Side-chain changes in a minibinder modelled against NADPH-dependent 7-cyano-7-deazaguanine reductase

The starting design is a helical minibinder of 67 residues, modelled on an NADPH-dependent 7-cyano-7-deazaguanine reductase from the Bacteroidota/Chlorobiota group. All structures and outcomes here are computed predictions, and binding has not been measured.

Target sequence: MDLKSNIVDPYIGQTAEGKKIEFESTDSIEKGELKVFKFNSINQYIKIHTKEFIAVCPFSGLPDVAKIKIEYYPEGKVALELKSLKYYLISFKNVGIYQEEVTKRIHNDLKEILKTKKIRITSKYNVRGGLYTTCIEGKL

Starting design: VDYFSDRRFSLEDLRKLGPYFDPEVREILAQAARDNEWMSLYAVAVLVERYSKDPAALRAAAERILQ

Backbone model:
Amino acid sequence: MDLKSNIVDPYIGQTAEGKKIEFESTDSIEKGELKVFKFNSINQYIKIHTKEFIAVCPFSGLPDVAKIKIEYYPEGKVALELKSLKYYLISFKNVGIYQEEVTKRIHNDLKEILKTKKIRITSKYNVRGGLYTTCIEGKL
Amino acid sequence: VDYFSDRRFSLEDLRKLGPYFDPEVREILAQAARDNEWMSLYAVAVLVERYSKDPAALRAAAERILQ
Repeated sequence: MDLKSNIVDPYIGQTAEGKKIEFESTDSIEKGELKVFKFNSINQYIKIHTKEFIAVCPFSGLPDVAKIKIEYYPEGKVALELKSLKYYLISFKNVGIYQEEVTKRIHNDLKEILKTKKIRITSKYNVRGGLYTTCIEGKL
Repeated sequence: VDYFSDRRFSLEDLRKLGPYFDPEVREILAQAARDNEWMSLYAVAVLVERYSKDPAALRAAAERILQ
């Protein structure tokens, strides 16, 4: 039995054929807002968390809210500037993106600017259909 | 809207903003003022920004979060 129809395109509602897109693409995520400052300690454990995260479900067009936790060791000799992190997270507010991809995207973007392999992103989403989802990307 | 506030949307907030909303929108936001760990002031701000001119969409969005 071939693998078929069990794989869905989470972005099927987006089109360039003159049809209106209900949400923004992931290109609207403002990776360029992220800033770091020099910080000379590779041993400090840094944990940042917020309950102020929202994006758009690509399937329903309705909001998904999450608690985001960011954990890292500053092996790259830089630390994350928190105001810029907040603006980066705000840039997701109108973006159509599934919960799993949010977590992966945040991990990739932060790993790049922090220049560390010891970084972990956890997202905890509110209920959908009686299910609570926790997504974890990366390790410390 | 103050995106840097880490506090819950309250009835006090609704009282101050209420004159600017249709009655249906005010009712939806009144439900959001109840204690709910997911309905932060930030979440309310985003919902209002995106949906305030479409009360049916605002209700659907709020109900999705308030479960």

Target residues are labelled as such throughout; all others belong to the binder. In the starting model, Tyr3 and Phe4 lie against a target helix bearing Lys83, Lys86 and Ile90. Helix 3 crosses target Ile54 and Lys93, with Glu49 forming a salt bridge to that lysine and Arg50 hydrogen bonding to target Asn94 and the backbone of target Glu22. Helix 4 covers target Leu62, Pro63 and Val65. Each mutant is made from, and compared with, the best design so far, called the template.

1. Aspartate replaces Glu37, a loop residue without a steady target contact, and leucine replaces Val46, which packs from helix 3 against target Ile54 and Lys93. The calculation strongly disfavors the mutant and finds no reliable pose. Leucine may crowd the space that valine fills, but this pair does not separate the effects of the changes.

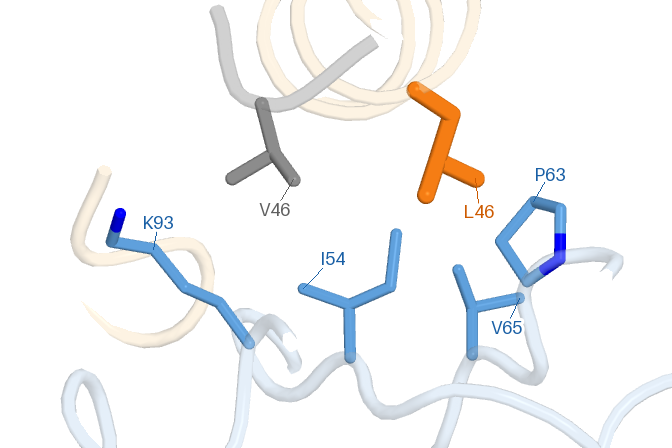
Leucine in place of Val46, overlaid on the template pose near target Ile54, Pro63, Val65 and Lys93, with the old side chain gray, the new one orange and target residues blue. Dashes in these pictures mark polar contacts in a single prediction; the discussion ignores those that don't recur across predictions.

2. This mutant has glutamate in place of Tyr3, proline in place of Leu47, tyrosine in place of Ala60 and leucine in place of Arg64. Tyr3 touches target Ile90, Leu47 has no steady partner, and Ala60 touches target Leu62. Arg64 makes a salt bridge with target Asp64 and packs on target Leu62, Pro63 and Arg128, the last a like charge. The calculation has no real preference, and the template stays. The binder shifts so that helix 4 loses its contacts while Glu24 and Ile28 of helix 2 take over the patch at target Leu62 and Pro63, an exchange that may explain the even result.

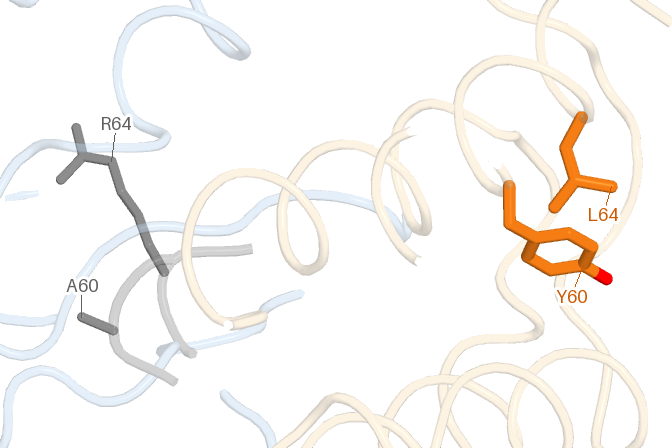
Leucine in place of Arg64 and tyrosine in place of Ala60, with the old binder overlaid on the new pose and no target residue close enough to draw.

3. Valine takes the place of Ala33, a helix 2 residue with no steady target contact. The change is favored by the calculation, and the mutant becomes the template. Val33 also stays off the target, but the pose moves: Glu24 reaches target Leu62, Val25 reaches target Pro63 and Tyr3 adds target Tyr87. The Glu49 salt bridge, the Tyr42 contact with target Ile54 and a Tyr51 hydrogen bond are lost. The benefit is presumably indirect, perhaps through the seating of helix 2.

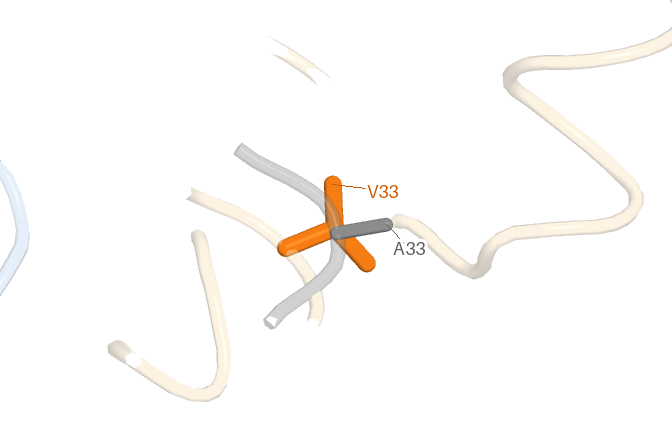
Valine in place of Ala33, with the old binder overlaid on the new pose and no target residue within drawing range.

4. Methionine is placed at Ala32, which in the new template rests on target Val65. The calculation disfavors it. Met32 finds no steady partner, and helix 2 leaves target Leu62 and Pro63 as Glu37 and Trp38 move onto target Lys67. The close approach to target Val65 probably leaves little room for a larger side chain.

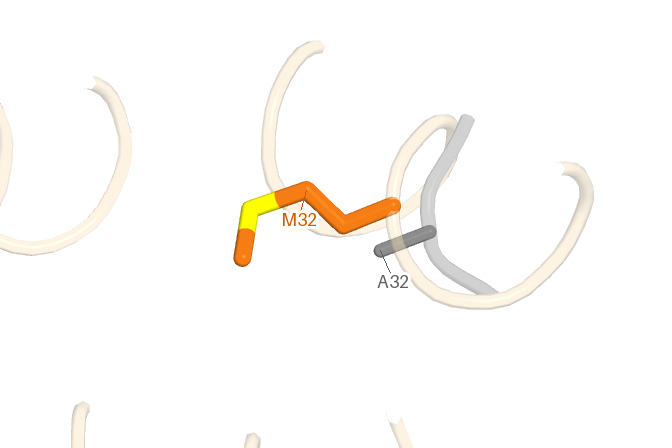
Methionine in place of Ala32, with the old binder overlaid on the new pose and no target residue near enough to show.

5. The changes are methionine for Tyr3, lysine for Asn36, glutamine for Val46 and isoleucine for Arg50. Tyr3 lies on target Lys86, Tyr87 and Ile90, Asn36 contacts target Lys51 and Lys67, and Val46 grazes target Lys93. Arg50 hydrogen bonds to the target Glu22 backbone and packs on target Val56 and Asn94. The mutant is strongly disfavored, with no dependable placement. Isoleucine cannot supply the arginine's hydrogen bond, and Lys36 would sit among like charges, though neither effect is isolated.

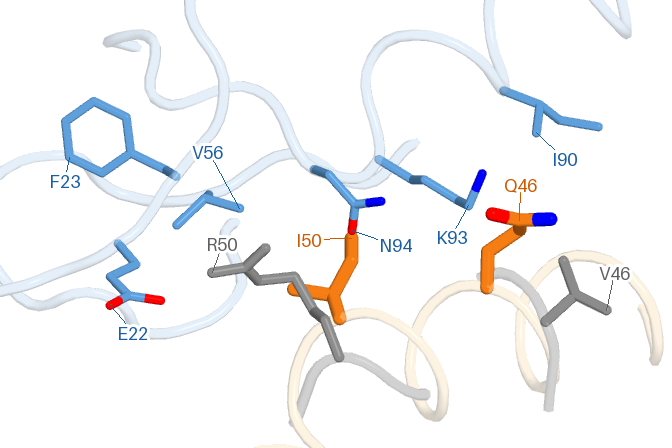
Isoleucine in place of Arg50 and glutamine in place of Val46, overlaid on the template pose near target Glu22, Val56, Ile90, Lys93 and Asn94.

6. Leucine replaces Glu37, now salt-bridged to target Lys51, and isoleucine replaces Tyr51, which covers target Leu62 and Pro63. The calculation disfavors this pair by a wide margin and cannot place the binder with confidence. Losing either the charge pair or the broad aromatic surface could contribute.

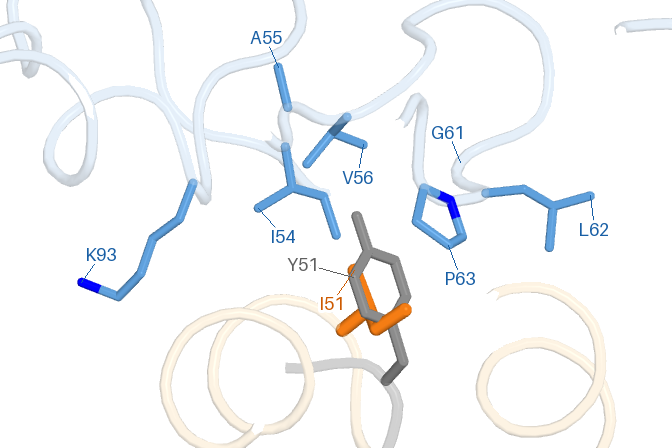
Isoleucine in place of Tyr51, overlaid on the template pose near target Val56, Gly61, Leu62 and Pro63.

7. Glutamate replaces Arg34, alanine replaces Asn36, asparagine replaces Trp38 and arginine replaces Gln67. Asn36 and Trp38 both hydrogen bond to the target Lys51 backbone; Asn36 also packs on target Lys51 and Lys67, and Trp38 on target Glu52. The other positions lack steady contacts. The combination is disfavored. Ala36 retains only packing on target Lys51, and Asn38 just brushes target Glu52, so the missing hydrogen bonds are a possible cause.

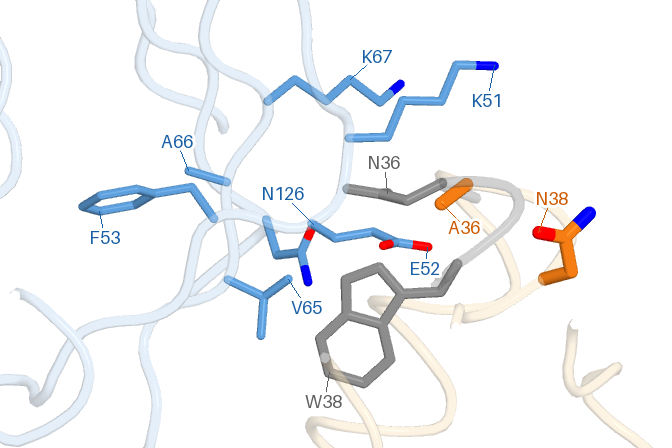
Alanine in place of Asn36 and asparagine in place of Trp38, near target Lys51, Glu52 and Lys67.

8. Aspartate in place of Glu37, the salt-bridge partner of target Lys51, is now tested alone. It is strongly disfavored by the calculation, and no credible pose emerges. The charge is unchanged, so the shorter reach or different backbone preferences of aspartate may be responsible. The same change fared poorly in mutant 1, whose template lacked this salt bridge, which suggests that the shape of the loop also matters.

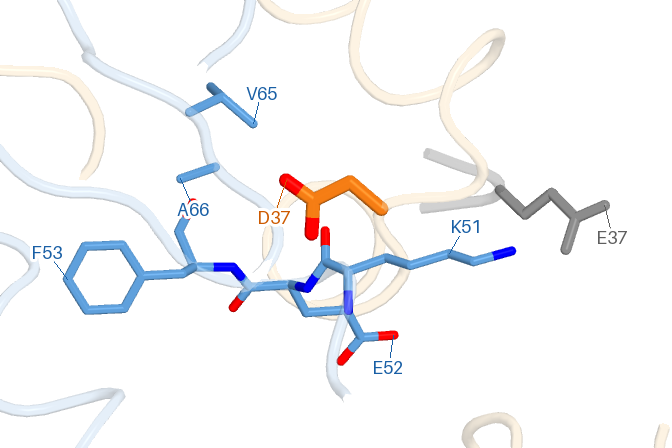
Aspartate in place of Glu37, overlaid on the template pose near target Lys51, Glu52 and Phe53.

9. This mutant carries isoleucine in place of Ala32, beside target Val65, and histidine in place of Met39, a loop residue in marginal contact with target Glu52. The calculation disfavors it and leaves the pose uncertain. Crowding at position 32 would agree with the methionine result, although His39 may contribute.

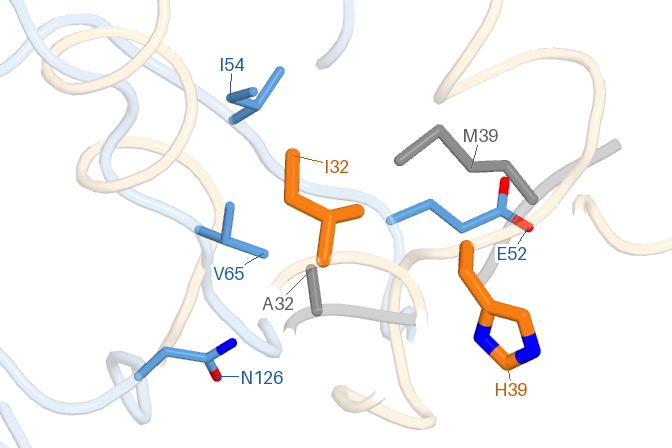
Isoleucine in place of Ala32 and histidine in place of Met39, overlaid on the template pose near target Glu52, Ile54 and Val65.

10. Alanine replaces Glu24, valine replaces Ala32, serine replaces Leu47 and glutamate replaces Tyr51. Glu24 touches target Leu62, Ala32 target Val65, and Tyr51 target Leu62 and Pro63, while Leu47 now packs on target Ile54, Ile90 and Lys93. The result is strongly disfavored, without a trustworthy pose. Serine and glutamate put polar groups against largely nonpolar surface, a plausible penalty that cannot be separated from the other changes.

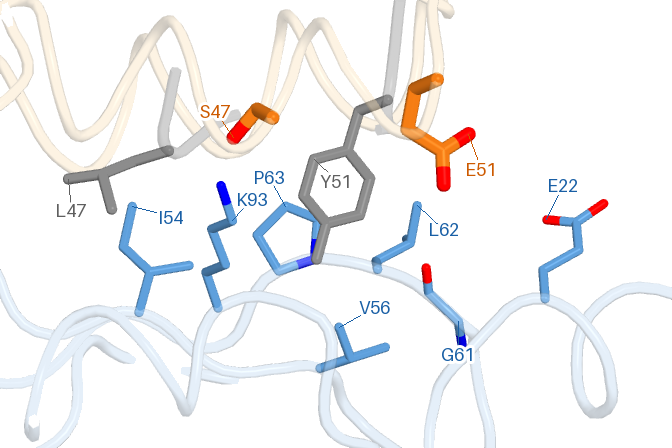
Glutamate in place of Tyr51 and serine in place of Leu47, near target Ile54, Leu62, Pro63 and Lys93.

11. Asparagine alone replaces Trp38, which hydrogen bonds to the target Lys51 backbone and packs on target Glu52. The calculation is essentially indifferent, so the template is retained. Asn38 has no steady contact, and the binder shifts, giving up helix 2 packing on target Leu62 and Pro63 while Tyr42 gains target Ile54 and Lys93 and the Glu49 salt bridge returns. These gains seem to offset the losses, and this change by itself does not account for mutant 7.

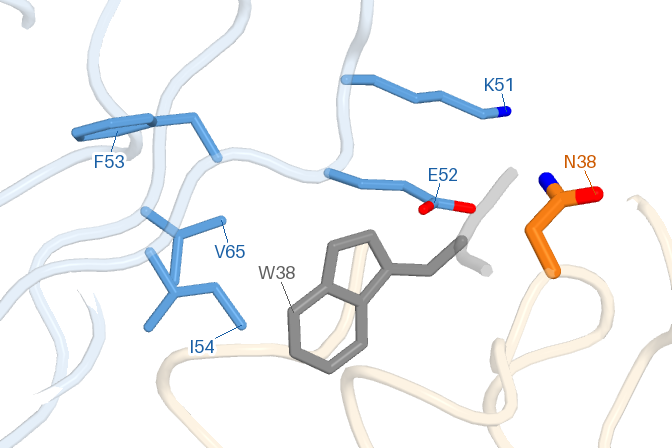
Asparagine in place of Trp38, near target Lys51, Glu52 and Ile54.

12. Isoleucine is introduced for Glu24, which leans from helix 2 onto target Leu62. This mutant is disfavored. Ile24 makes no steady contact, Asp35 and Glu37 move toward target Val127, and Tyr3 and Phe4 lose packing on the target helix. The contacts do not explain why a nonpolar residue here moves the binder.

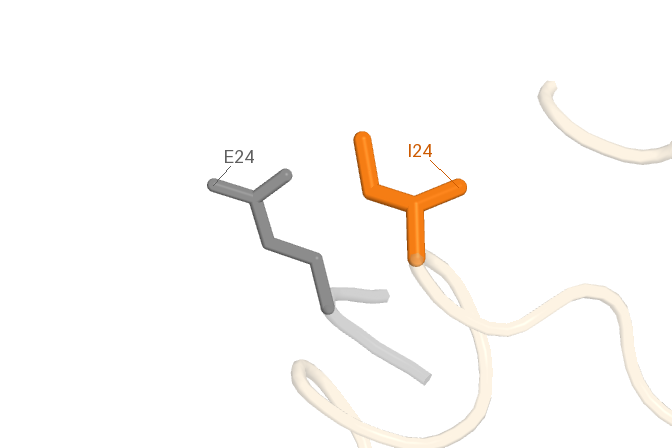
Isoleucine in place of Glu24, with the old binder overlaid on the new pose and no target residue close enough to appear.

13. Tyrosine replaces Asn36, which hydrogen bonds to the target Lys51 backbone and packs on target Lys51 and Lys67. The calculation disfavors the substitution. The ring keeps that packing and adds target Val65, but the hydrogen bond disappears, as does the Tyr3 contact with target Tyr87. Extra bulk apparently does not make up for a compact polar group here.

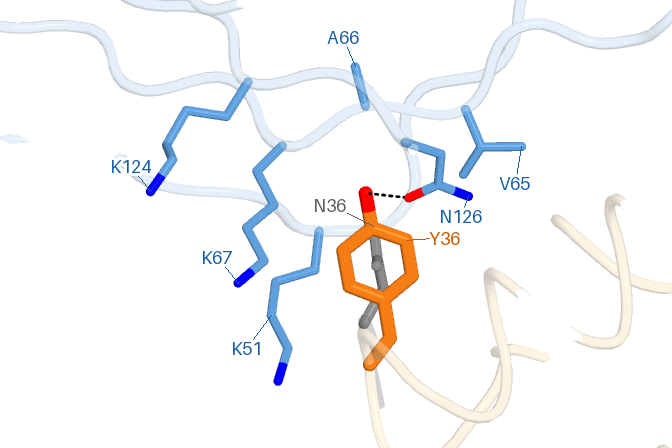
Tyrosine in place of Asn36, near target Lys51, Val65 and Lys67.

14. The mutant combines tyrosine for Phe4, isoleucine for Ala32, glycine for Asp35 and alanine for Arg50. Phe4 packs on target Lys83 and Lys86, Ala32 meets target Val65, Asp35 skims target Lys67, and Arg50 contacts target Glu22, Val56 and Asn94. It is heavily disfavored, and the model settles on no reliable pose. Crowding at position 32, a helix loosened by glycine and loss of the arginine are all possible causes.

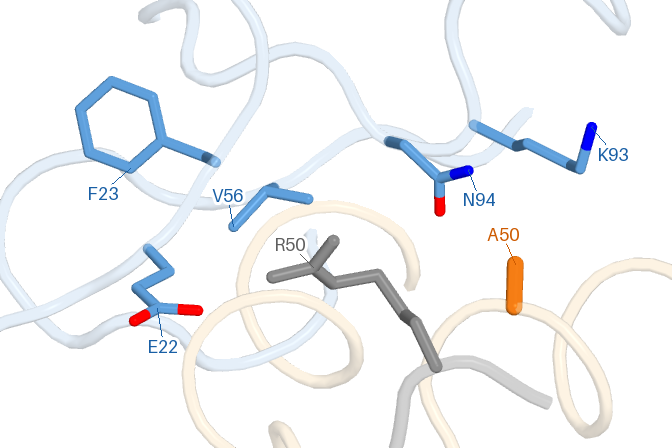
Alanine in place of Arg50, overlaid on the template pose near target Glu22, Val56 and Asn94.

15. Leucine takes the place of Tyr51, at the target's Leu62 and Pro63. The change is disfavored by the calculation. Leu51 holds only target Pro63, and helix 2 loses packing on the same patch, despite new contacts that include Leu47 with target Val65. The tyrosine ring probably spans this surface better than an aliphatic side chain, consistent with mutants 6 and 10.

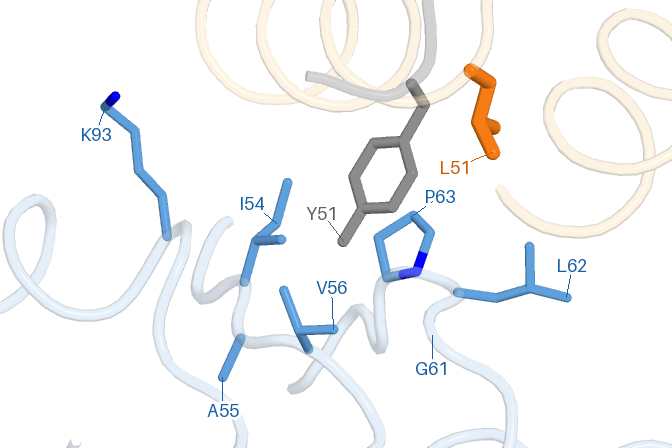
Leucine in place of Tyr51, near target Val56, Leu62 and Pro63.

16. Valine replaces Arg50, which reaches the target Glu22 backbone and packs on target Val56 and Asn94. The calculation disfavors the mutant. Val50 touches only target Asn94, and the binder slides, gaining contacts with target Lys67 while Tyr3 and Phe4 lose packing on the target helix. The long, hydrogen-bonding arginine appears to help fix the pose.

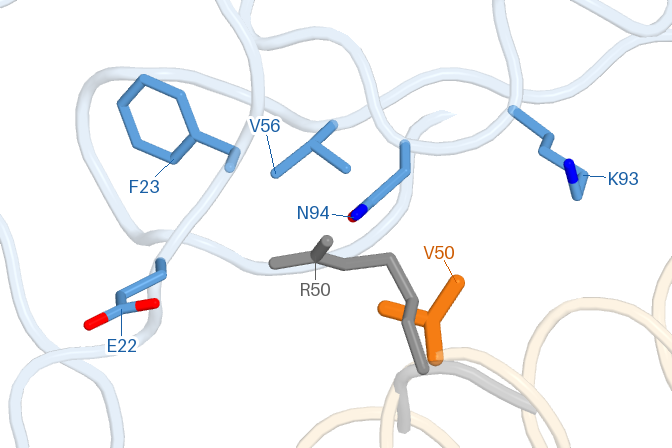
Valine in place of Arg50, near target Glu22, Val56 and Asn94.

17. Leucine replaces Val25, glutamate replaces Asp35, alanine replaces Val48 and lysine replaces Arg50. Val25 packs on target Pro63, Asp35 and Val48 lightly touch target Lys67 and Ile54 respectively, and Arg50 has its usual partners. This set is disfavored. Leu25 keeps target Pro63 and Glu35 reaches target Asn126, but Ala48 and Ala32 are off the target, and Lys50 only grazes the arginine's partners, without the hydrogen bond. Positive charge alone may be insufficient at position 50, although the other changes cloud the comparison.

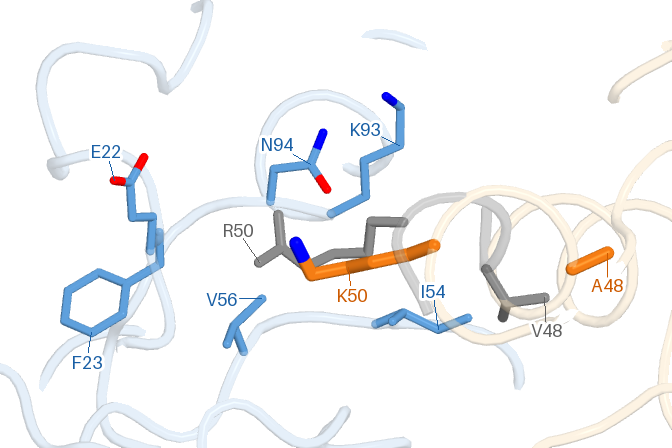
Lysine in place of Arg50 and alanine in place of Val48, near target Glu22, Ile54, Val56 and Asn94.

18. Leucine replaces Ala43 in helix 3, while in helix 4 alanine replaces both Leu58 and Leu66 and aspartate replaces Glu63. None of the old residues steadily contacts the target. The calculation strongly favors this mutant, which becomes the template. Leu43 packs on target Glu52 and Ile54, and Tyr42 regains target Ile54, while Tyr3, Val25 and Ala32 give up target Tyr87, Pro63 and Val65 respectively. Leu43 is the only new side chain to touch the target, so fuller nonpolar packing is the likeliest explanation, though it is not tested alone.

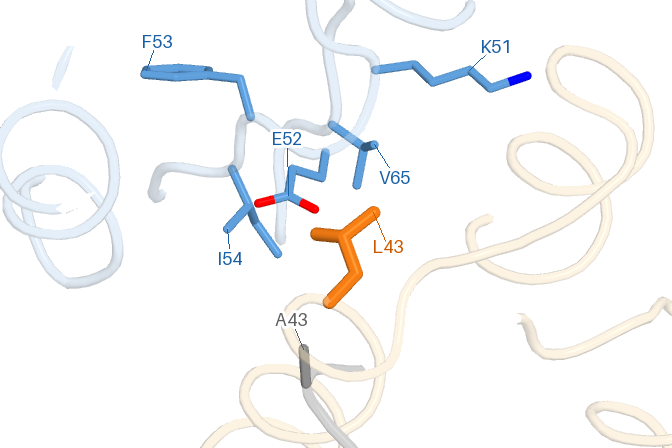
Leucine in place of Ala43, with the old binder overlaid on the new pose near target Lys51, Glu52 and Ile54.

19. Glutamate replaces Ala30, which has no steady target contact, and serine replaces Asn36. In this template Asn36 packs on target Lys51, hydrogen bonds to it through the binder backbone, and also hydrogen bonds to target Lys67. The pair is favored by the calculation and is carried forward. Ser36 preserves the interactions with target Lys51, the Asp35 backbone takes over hydrogen bonding to target Lys67, and Glu30 stays off the target. The smaller serine may let the helix end approach more closely, but the credit cannot be divided between the changes.

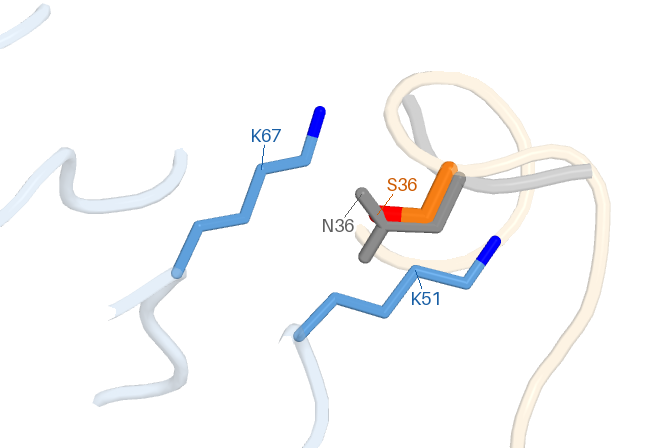
Serine in place of Asn36, near target Lys51 and Lys67.

Mutant 19 is the best design overall. It is strongly favored over the start and has a confidently predicted interface. It carries Val33 from mutant 3; Leu43, Ala58, Asp63 and Ala66 from mutant 18; and Glu30 and Ser36 from mutant 19.

Final design: VDYFSDRRFSLEDLRKLGPYFDPEVREILEQAVRDSEWMSLYLVAVLVERYSKDPAAARAAADRIAQ

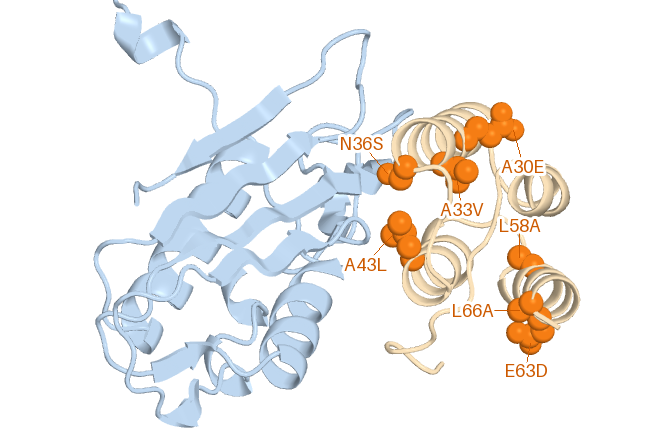
The final complex, with the target pale blue, the binder pale orange and side chains that differ from the start as orange spheres.

The predictions favor a nonpolar face on helix 3, with Tyr42, Leu43, Val46 and Leu47 gathered around target Ile54. Target Leu62 and Pro63 are best served by an aromatic ring at position 51, supported by Glu24 and Ile28, so that helix 2 takes the role first held by helix 4. At the edges, the models favor arginine at position 50 for hydrogen bonds to target Asn94 and the target Glu22 backbone, and a small polar residue at position 36 beside target Lys51 and Lys67. They retain the aromatic Tyr3 and Phe4 against the target helix, and prefer valine to alanine at position 33, away from the interface.

The calculations argue against enlarging Ala32, shortening Glu37 or Arg50, and placing tyrosine at position 36, isoleucine at position 24 or leucine at position 51. Added bulk is not favored in general; it appears most useful where it fills open space beside target Ile54.